Student: How does a small helical binder grip a surface where greasy isoleucines and leucines alternate with serine, asparagine and glutamine, whose polar groups need partners once buried? The target is a plasmid mobilization protein from Campylobacter upsaliensis, and the binder is a 71-residue minibinder.

Target: MMKKINENEKKIIKKNIRFTPGEYSEIQKKAKELKMNFSQFVIFATLNKKSSSKKIPLFKELITQIAGTSNNLNQITRICNTQKSLNAHIVSNLILAINDLQEKIQIITKELNK

Starting binder: SKEELRRTLEDFARKLKNSIRINKNLLKVVKEAMKTGAFPEQLEELKNKLEEFIKTLEAIKEMVDEAIAAL

The predicted pose of the binder on its target:
């Protein structure tokens, strides 16, 4: 896959935006839930509300990673349900898989905000 | 095109819904296992991580749903 965008490109354009206190609080809450700063979240949410052809492939990659990891977790869950067993090794592997996916989500959301 | 974008976002929403369901099912399994008292620290950590992850997925799903509604 050829990328034409510098993933570490600095944000050099500044715009001033006014919010009501309620709007600001709600946006901060949603940003925290996604582990994003305010600016990251606003850019992310804008892409969800208003299509940008430059950002859609990156967002598609995010969804693909979430779905792939969730399918792997589902396979493990079905085995645990069938065997009525959940041992320490399985628990540790599940924690690692969730941590790995959370890290990927953070990386891709950082790229969405460039 | 708007129609292609709508189909893409709807596919995203479908995959997120399925992912949320899968992870909520796993959370149920973890909570049942916690009743046994086995591996209490590891299971508590897994429960907390999974709850946080589900909240993240739900927030992403809400944003995708809002994007669809705005078309």
């Amino acid at each position: 896959m050829m990328k034409k965008i510098n993933e570490n490109e600095k944000k050099i354009i500044k715009k001033n935006i006014r919010f009501t206190p309620g709007e600001y609080s709600e946006i901060q809450k949603k940003a925290k839930e996604l582990k994003m700063n305010f600016s990251q979240f606003v850019i992310f949410a804008t892409l969800n509300k208003k299509s940008s052809s430059k950002k859609i492939p990156l967002f598609k990659e995010l969804i693909t990673q979430i779905a792939g990891t969730s399918n792997n977790l589902n396979q493990i869950t079905r085995i645990c349900n069938t065997q009525k067993s959940l041992n320490a090794h399985i628990v540790s592997n599940l924690i690692l898989a969730i941590n790995d996916l959370q890290e990927k989500i953070q990386i891709i959301t950082k790229e969405l905000n460039k | 095109s708007k129609e292609e974008l709508r189909r893409t976002l709807e596919d995203f929403a479908r995959k997120l819904k399925n992912s949320i369901r899968i992870n909520k099912n796993l959370l149920k399994v973890v909570k049942e296992a916690m009743k046994t008292g086995a591996f209490p620290e590891q299971l508590e950590e897994l429960k907390n991580k999974l709850e946080e992850f589900i909240k993240t997925l739900e927030a992403i799903k809400e944003m995708v749903d809002e994007a669809i509604a705005a078309l």

Tutor: The binder sets two helices and their connecting loop against that largely helical surface. All structures and outcomes here are computed, not measured. Each step mutates the binder and is judged against the incumbent, the best design so far.

Student: In the first helix, binder Asn23 hydrogen-bonds to target Ser70. Would N23I be considered an affinity-maturing mutation?

Tutor: No, predicted affinity stays flat. Isoleucine only grazes target Ser70 and Leu73, while binder Met63 picks up target Phe59. The hydrogen bond appears dispensable.

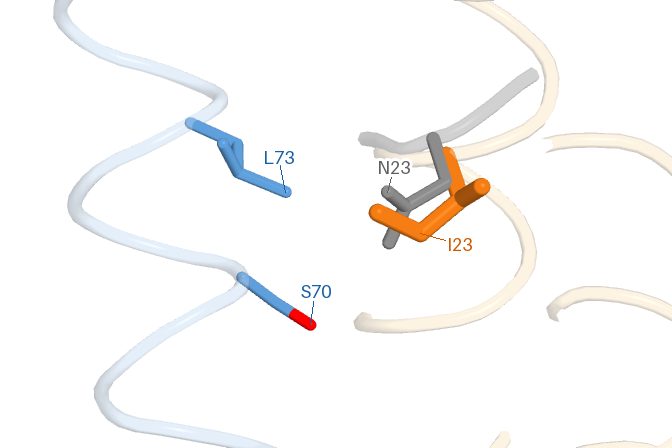
N23I beside target Ser70 and Leu73, with the old side chain gray, the new one orange and target residues blue. The close-ups each come from a single predicted structure, whose polar contacts are dashed; the description keeps to bonds found in a majority of the models.

Student: Phe39, in the binder's loop, rests on target Asn87 and Ala88. Is F39Y a downgrade?

Tutor: No, it is predicted to be a lateral move. Tyrosine keeps the same partners, and its hydroxyl seems to add nothing.

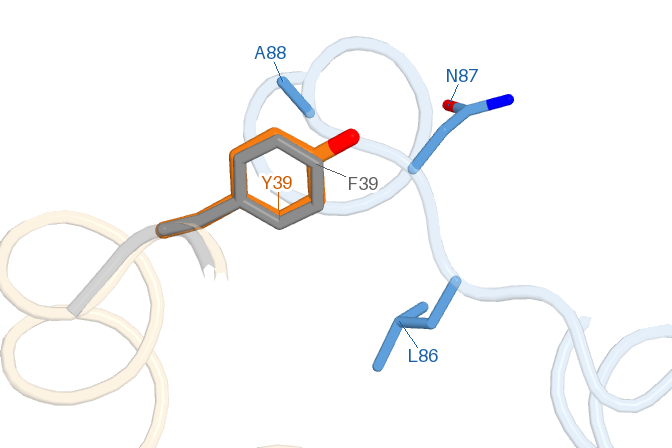
F39Y with target Leu86, Asn87 and Ala88.

Student: Ser19, in the binder's first helix, also hydrogen-bonds to target Ser70. Does S19V make a weaker binder?

Tutor: Yes, far weaker by prediction, and no reliable bound arrangement emerges. Valine cannot make that hydrogen bond, and its branched side chain may crowd the target helix. This step cannot separate those explanations.

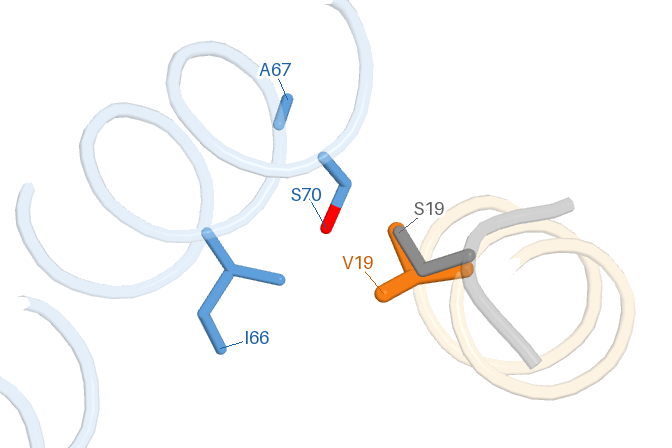
S19V with target Ile66, Ala67 and Ser70.

Student: Earlier in that helix, Thr8 just brushes target Ile56. How would you characterise the impact of T8Y on the bound state?

Tutor: It is predicted to be greatly destabilised, leaving the binder's placement uncertain. Perhaps the ring does not fit; a light contact need not mean spare room.

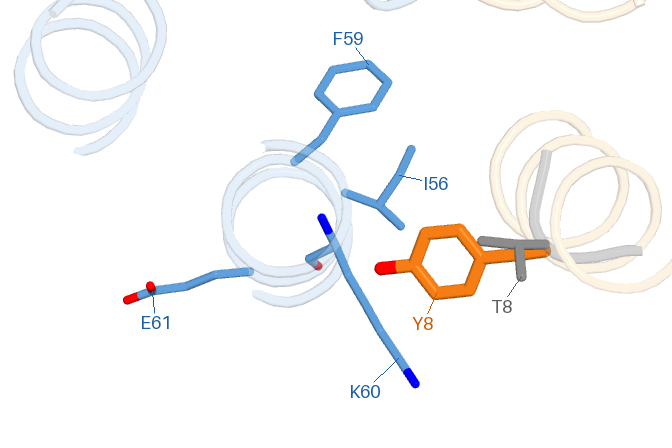
T8Y laid onto the earlier design's pose, with target Ile56, Phe59, Lys60 and Glu61.

Student: In the binder's second helix, Lys49 lies against target Asn99 and hydrogen-bonds to it. Does K49Y mature affinity?

Tutor: No, it sharply erodes predicted affinity, and the complex has no dependable geometry. A rigid ring probably cannot mimic a flexible chain with a charged tip.

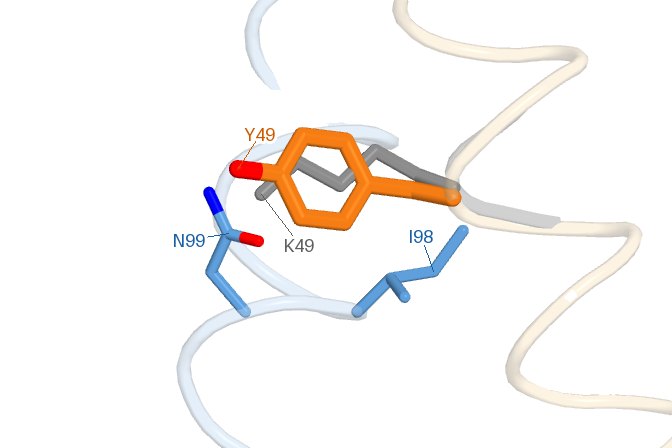
K49Y laid onto the earlier design's pose, with target Ile98 and Asn99.

Student: Ile22, in the binder's first helix, sits against target Ser70 and Asn74. Should I consider I22H a downgrade?

Tutor: No, the prediction is essentially level. Histidine keeps target Asn74 and lets go of Ser70. These polar neighbours seem to accept either a greasy or a polar side chain.

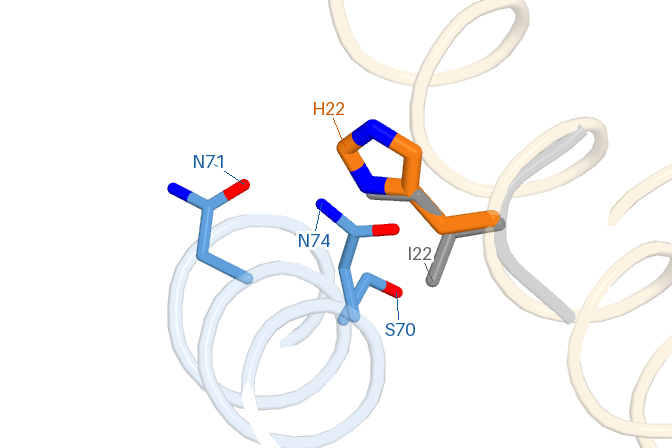
I22H with target Ser70, Asn71 and Asn74.

Student: Ala59, in the binder's second helix, has no consistent contact with the target. Does A59S weaken binding?

Tutor: No, predicted binding is about unchanged. Serine finds no lasting partner either, so a small polar addition here probably matters little.

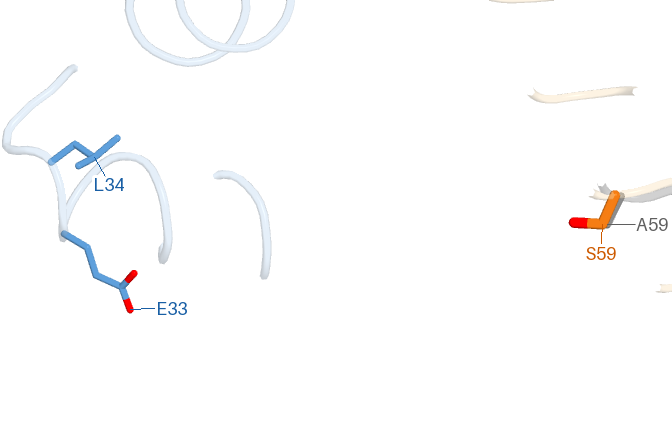
A59S with target Glu33 and Leu34.

Student: Gln42, early in that helix, lightly touches target Ala88, Val91, Ser92 and Ile95. What does Q42E do to the bound state?

Tutor: It strongly destabilises the modelled complex, and no trustworthy docking remains. The shape hardly changes, so charge is the likely culprit: a carboxylate is costly to strip of water beside a mostly nonpolar patch.

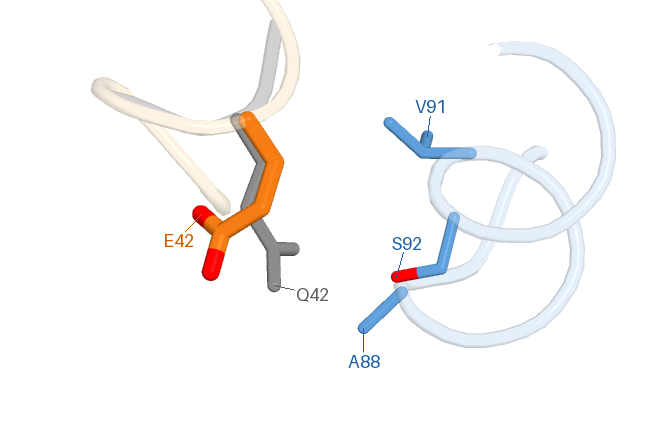
Q42E laid onto the earlier design's pose, with target Ala88, Val91 and Ser92.

Student: Back to binder Ile22, against target Ser70 and Asn74. Would I22W count as affinity maturation?

Tutor: No, computed affinity stays flat. Tryptophan keeps both partners and adds target Asn71, while binder Lys49 gains target Ile95. Covering more polar surface with a ring apparently earns little.

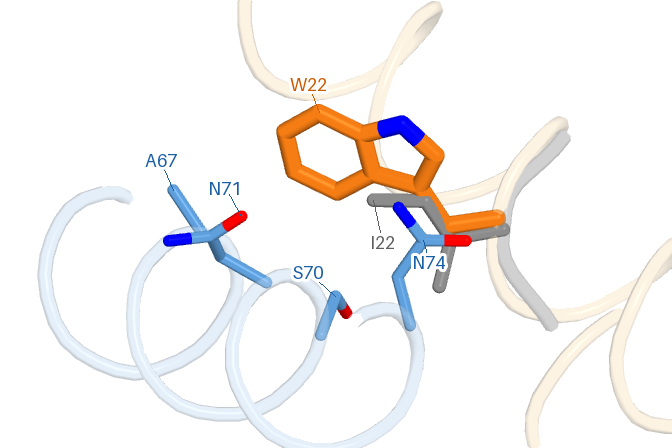
I22W with target Ala67, Ser70, Asn71 and Asn74.

Student: Glu45, in the binder's second helix, leans on target Ile95. Is E45I a downgrade from the incumbent?

Tutor: No, a sideways move in the predictions. Isoleucine also meets target Ile95, while binder Leu26 loses target Thr77. The position may be too exposed to reward a greasier side chain.

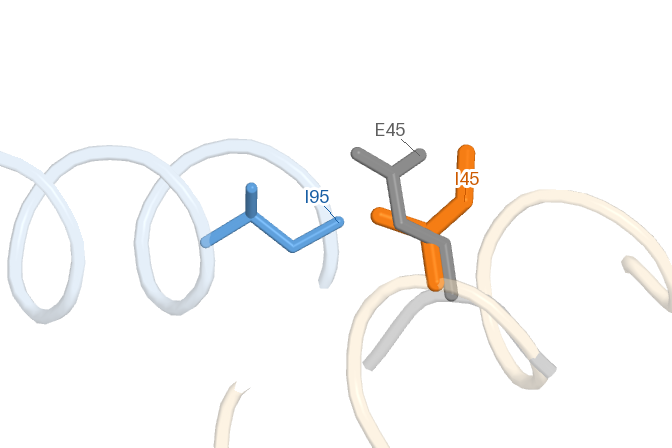
E45I with target Ile95.

Student: Binder Lys49 again, with its packing and hydrogen bond to target Asn99. Does K49R make the binder weaker?

Tutor: Yes, it is predicted to be weaker. Arginine keeps the hydrogen bond but loses the packing. Since positive charge also survives, lysine's particular fit seems to matter, consistent with the tyrosine result.

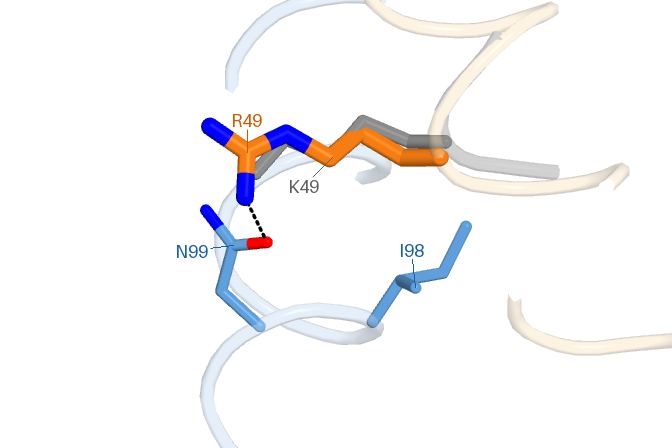
K49R with target Ile98 and Asn99.

Student: Leu26, in the binder's first helix, nestles against target Thr77 and Leu94. How does L26I affect the bound state?

Tutor: Its predicted stability is essentially unaltered. Isoleucine keeps target Thr77 and trades Leu94 for Leu73 and Asn74. Binder Val29 gains target Asn81, and binder Gln42 gains target Val91. The rearrangements seem to balance out.

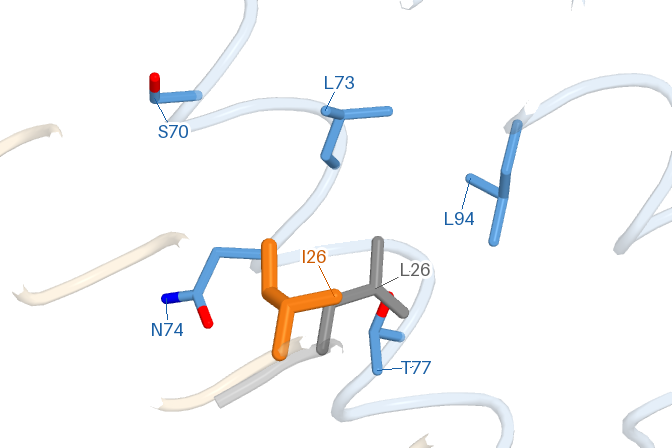
L26I with target Ser70, Leu73, Asn74, Thr77 and Leu94.

Student: One turn along, binder Val29 skims target Thr77 and Asn81. Is V29F affinity-maturing?

Tutor: No, expected affinity holds level. The ring spreads over target Thr77, Cys80, Asn81 and Leu86, but binder Leu26 loses target Leu94. That loss may offset the new packing.

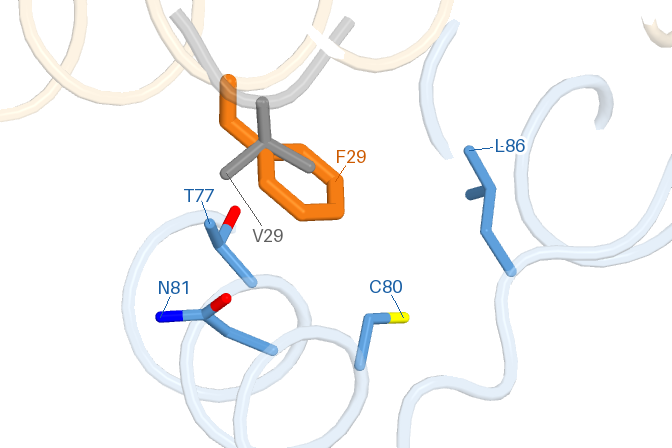
V29F with target Thr77, Cys80, Asn81 and Leu86.

Student: Leu46, in the binder's second helix, sits among target Val91, Leu94 and Ile95. Would L46V be a downgrade?

Tutor: Yes, a large predicted downgrade, with no convincing bound structure. Valine is shorter and less comfortable in a helix, so it probably leaves this hydrophobic patch poorly filled.

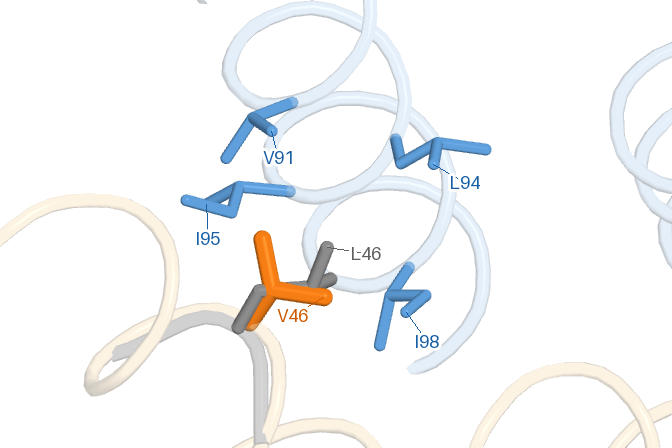
L46V laid onto the earlier design's pose, with target Val91, Leu94, Ile95 and Ile98.

Student: Phe12, in the binder's first helix, contacts target Phe59, Lys60 and Ile63. Does F12W make a weaker binder?

Tutor: No, a stronger one by prediction, and it becomes the incumbent. Tryptophan keeps those partners and reaches target Ile56, which binder Leu5 relinquishes. The broader ring probably covers this largely nonpolar patch better.

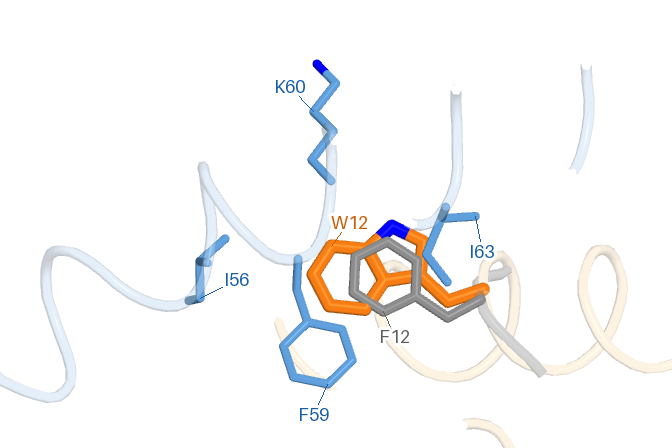
F12W with target Ile56, Phe59, Lys60 and Ile63.

Student: In that design, Phe53 of the binder's second helix presses on target Ile98, Leu101, Gln102 and Ile105. What is the impact of F53I on the bound state?

Tutor: It is greatly stabilised in the prediction, so F12W+F53I is now the incumbent. Isoleucine has the same partners, which alone cannot explain the gain. Elsewhere, binder Ala33 gains target Leu86, and binder Phe39 and Gln42 gain target Val91. Binder Leu16 loses target Ile63 and Ile66, and binder Leu43 loses target Val91. Perhaps the smaller side chain lets the whole binder seat better.

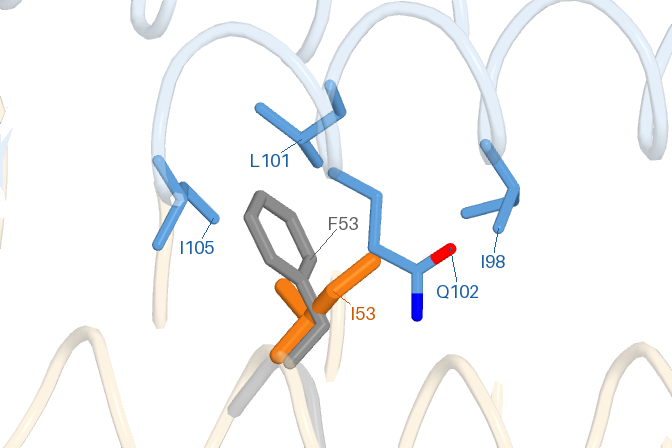
F53I with the old binder laid onto the new pose, beside target Ile98, Leu101, Gln102 and Ile105.

Student: Asn25, in the binder's first helix, makes only glancing contact with target Thr77. Does N25D mature affinity?

Tutor: No, predicted affinity hardly moves, and the incumbent stays. Aspartate remains at the fringe, where water can probably still surround its charge. Binder Asn23 loses its hydrogen bond to target Ser70, again suggesting that bond is optional.

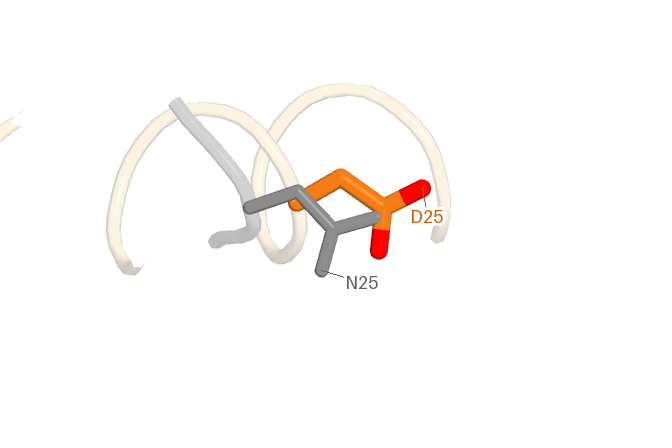
N25D, with no target residue close enough to be drawn.

Student: In the incumbent, binder Lys49 lies along target Ile98 and Gln102 and hydrogen-bonds to Asn99. Should K49Q be considered a downgrade?

Tutor: Yes, a predicted downgrade. Glutamine keeps target Ile98 and hydrogen-bonds to both Asn99 and Gln102, but no longer packs against Gln102, and the charge is gone. Together with arginine and tyrosine, this suggests that hydrogen bonding alone cannot replace lysine's long, slender fit.

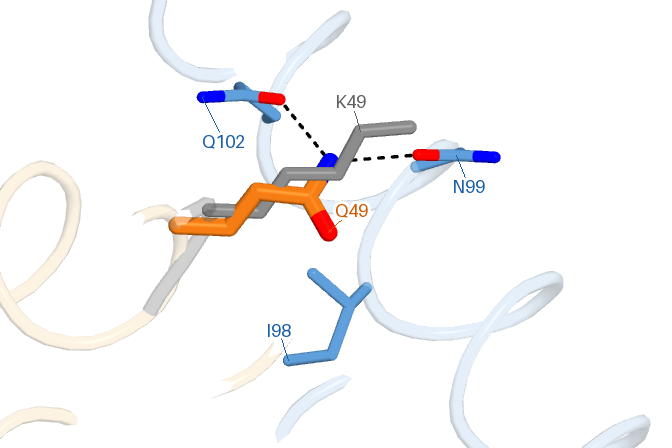
K49Q with target Ile98, Asn99 and Gln102.

Student: Which design is best overall?

Tutor: F12W+F53I, which is predicted to bind far better than the start, with a confidently modelled interface.

Final binder: SKEELRRTLEDWARKLKNSIRINKNLLKVVKEAMKTGAFPEQLEELKNKLEEIIKTLEAIKEMVDEAIAAL

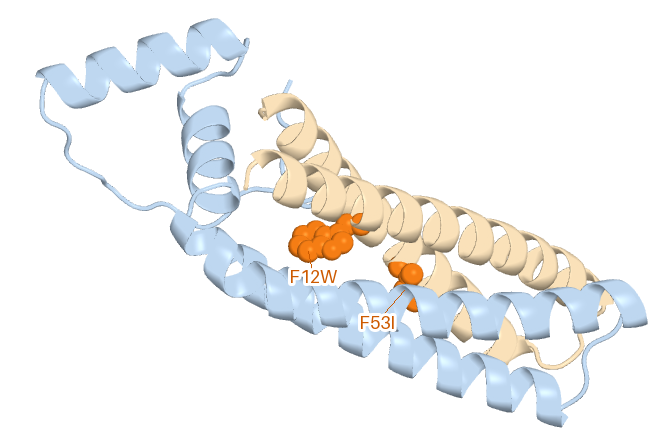
The whole final complex, with the target pale blue, the binder pale orange and the side chains that differ from the start as orange spheres.

Student: So what does this target want from a binder?

Tutor: The predictions favor hydrophobic side chains sized to each patch. Binder position 12 prefers tryptophan to phenylalanine over target Ile56, Phe59, Lys60 and Ile63. Position 53 prefers compact isoleucine against target Ile98, Leu101, Gln102 and Ile105, at least with Trp12 present. Position 46 wants leucine's reach toward target Leu94 and Ile95.

Among polar binder residues, they favor small Ser19 facing target Ser70, neutral Gln42 beside target Val91 and Ile95, and Lys49 reaching target Asn99. They argue against valine at binder position 19 or 46, tyrosine at 8, glutamate at 42, and tyrosine, arginine or glutamine at 49. Binder positions 22, 23, 25, 26, 29, 39, 45 and 59 tolerate the mutations tried without a clear gain, so an added contact is no guarantee of better predicted binding.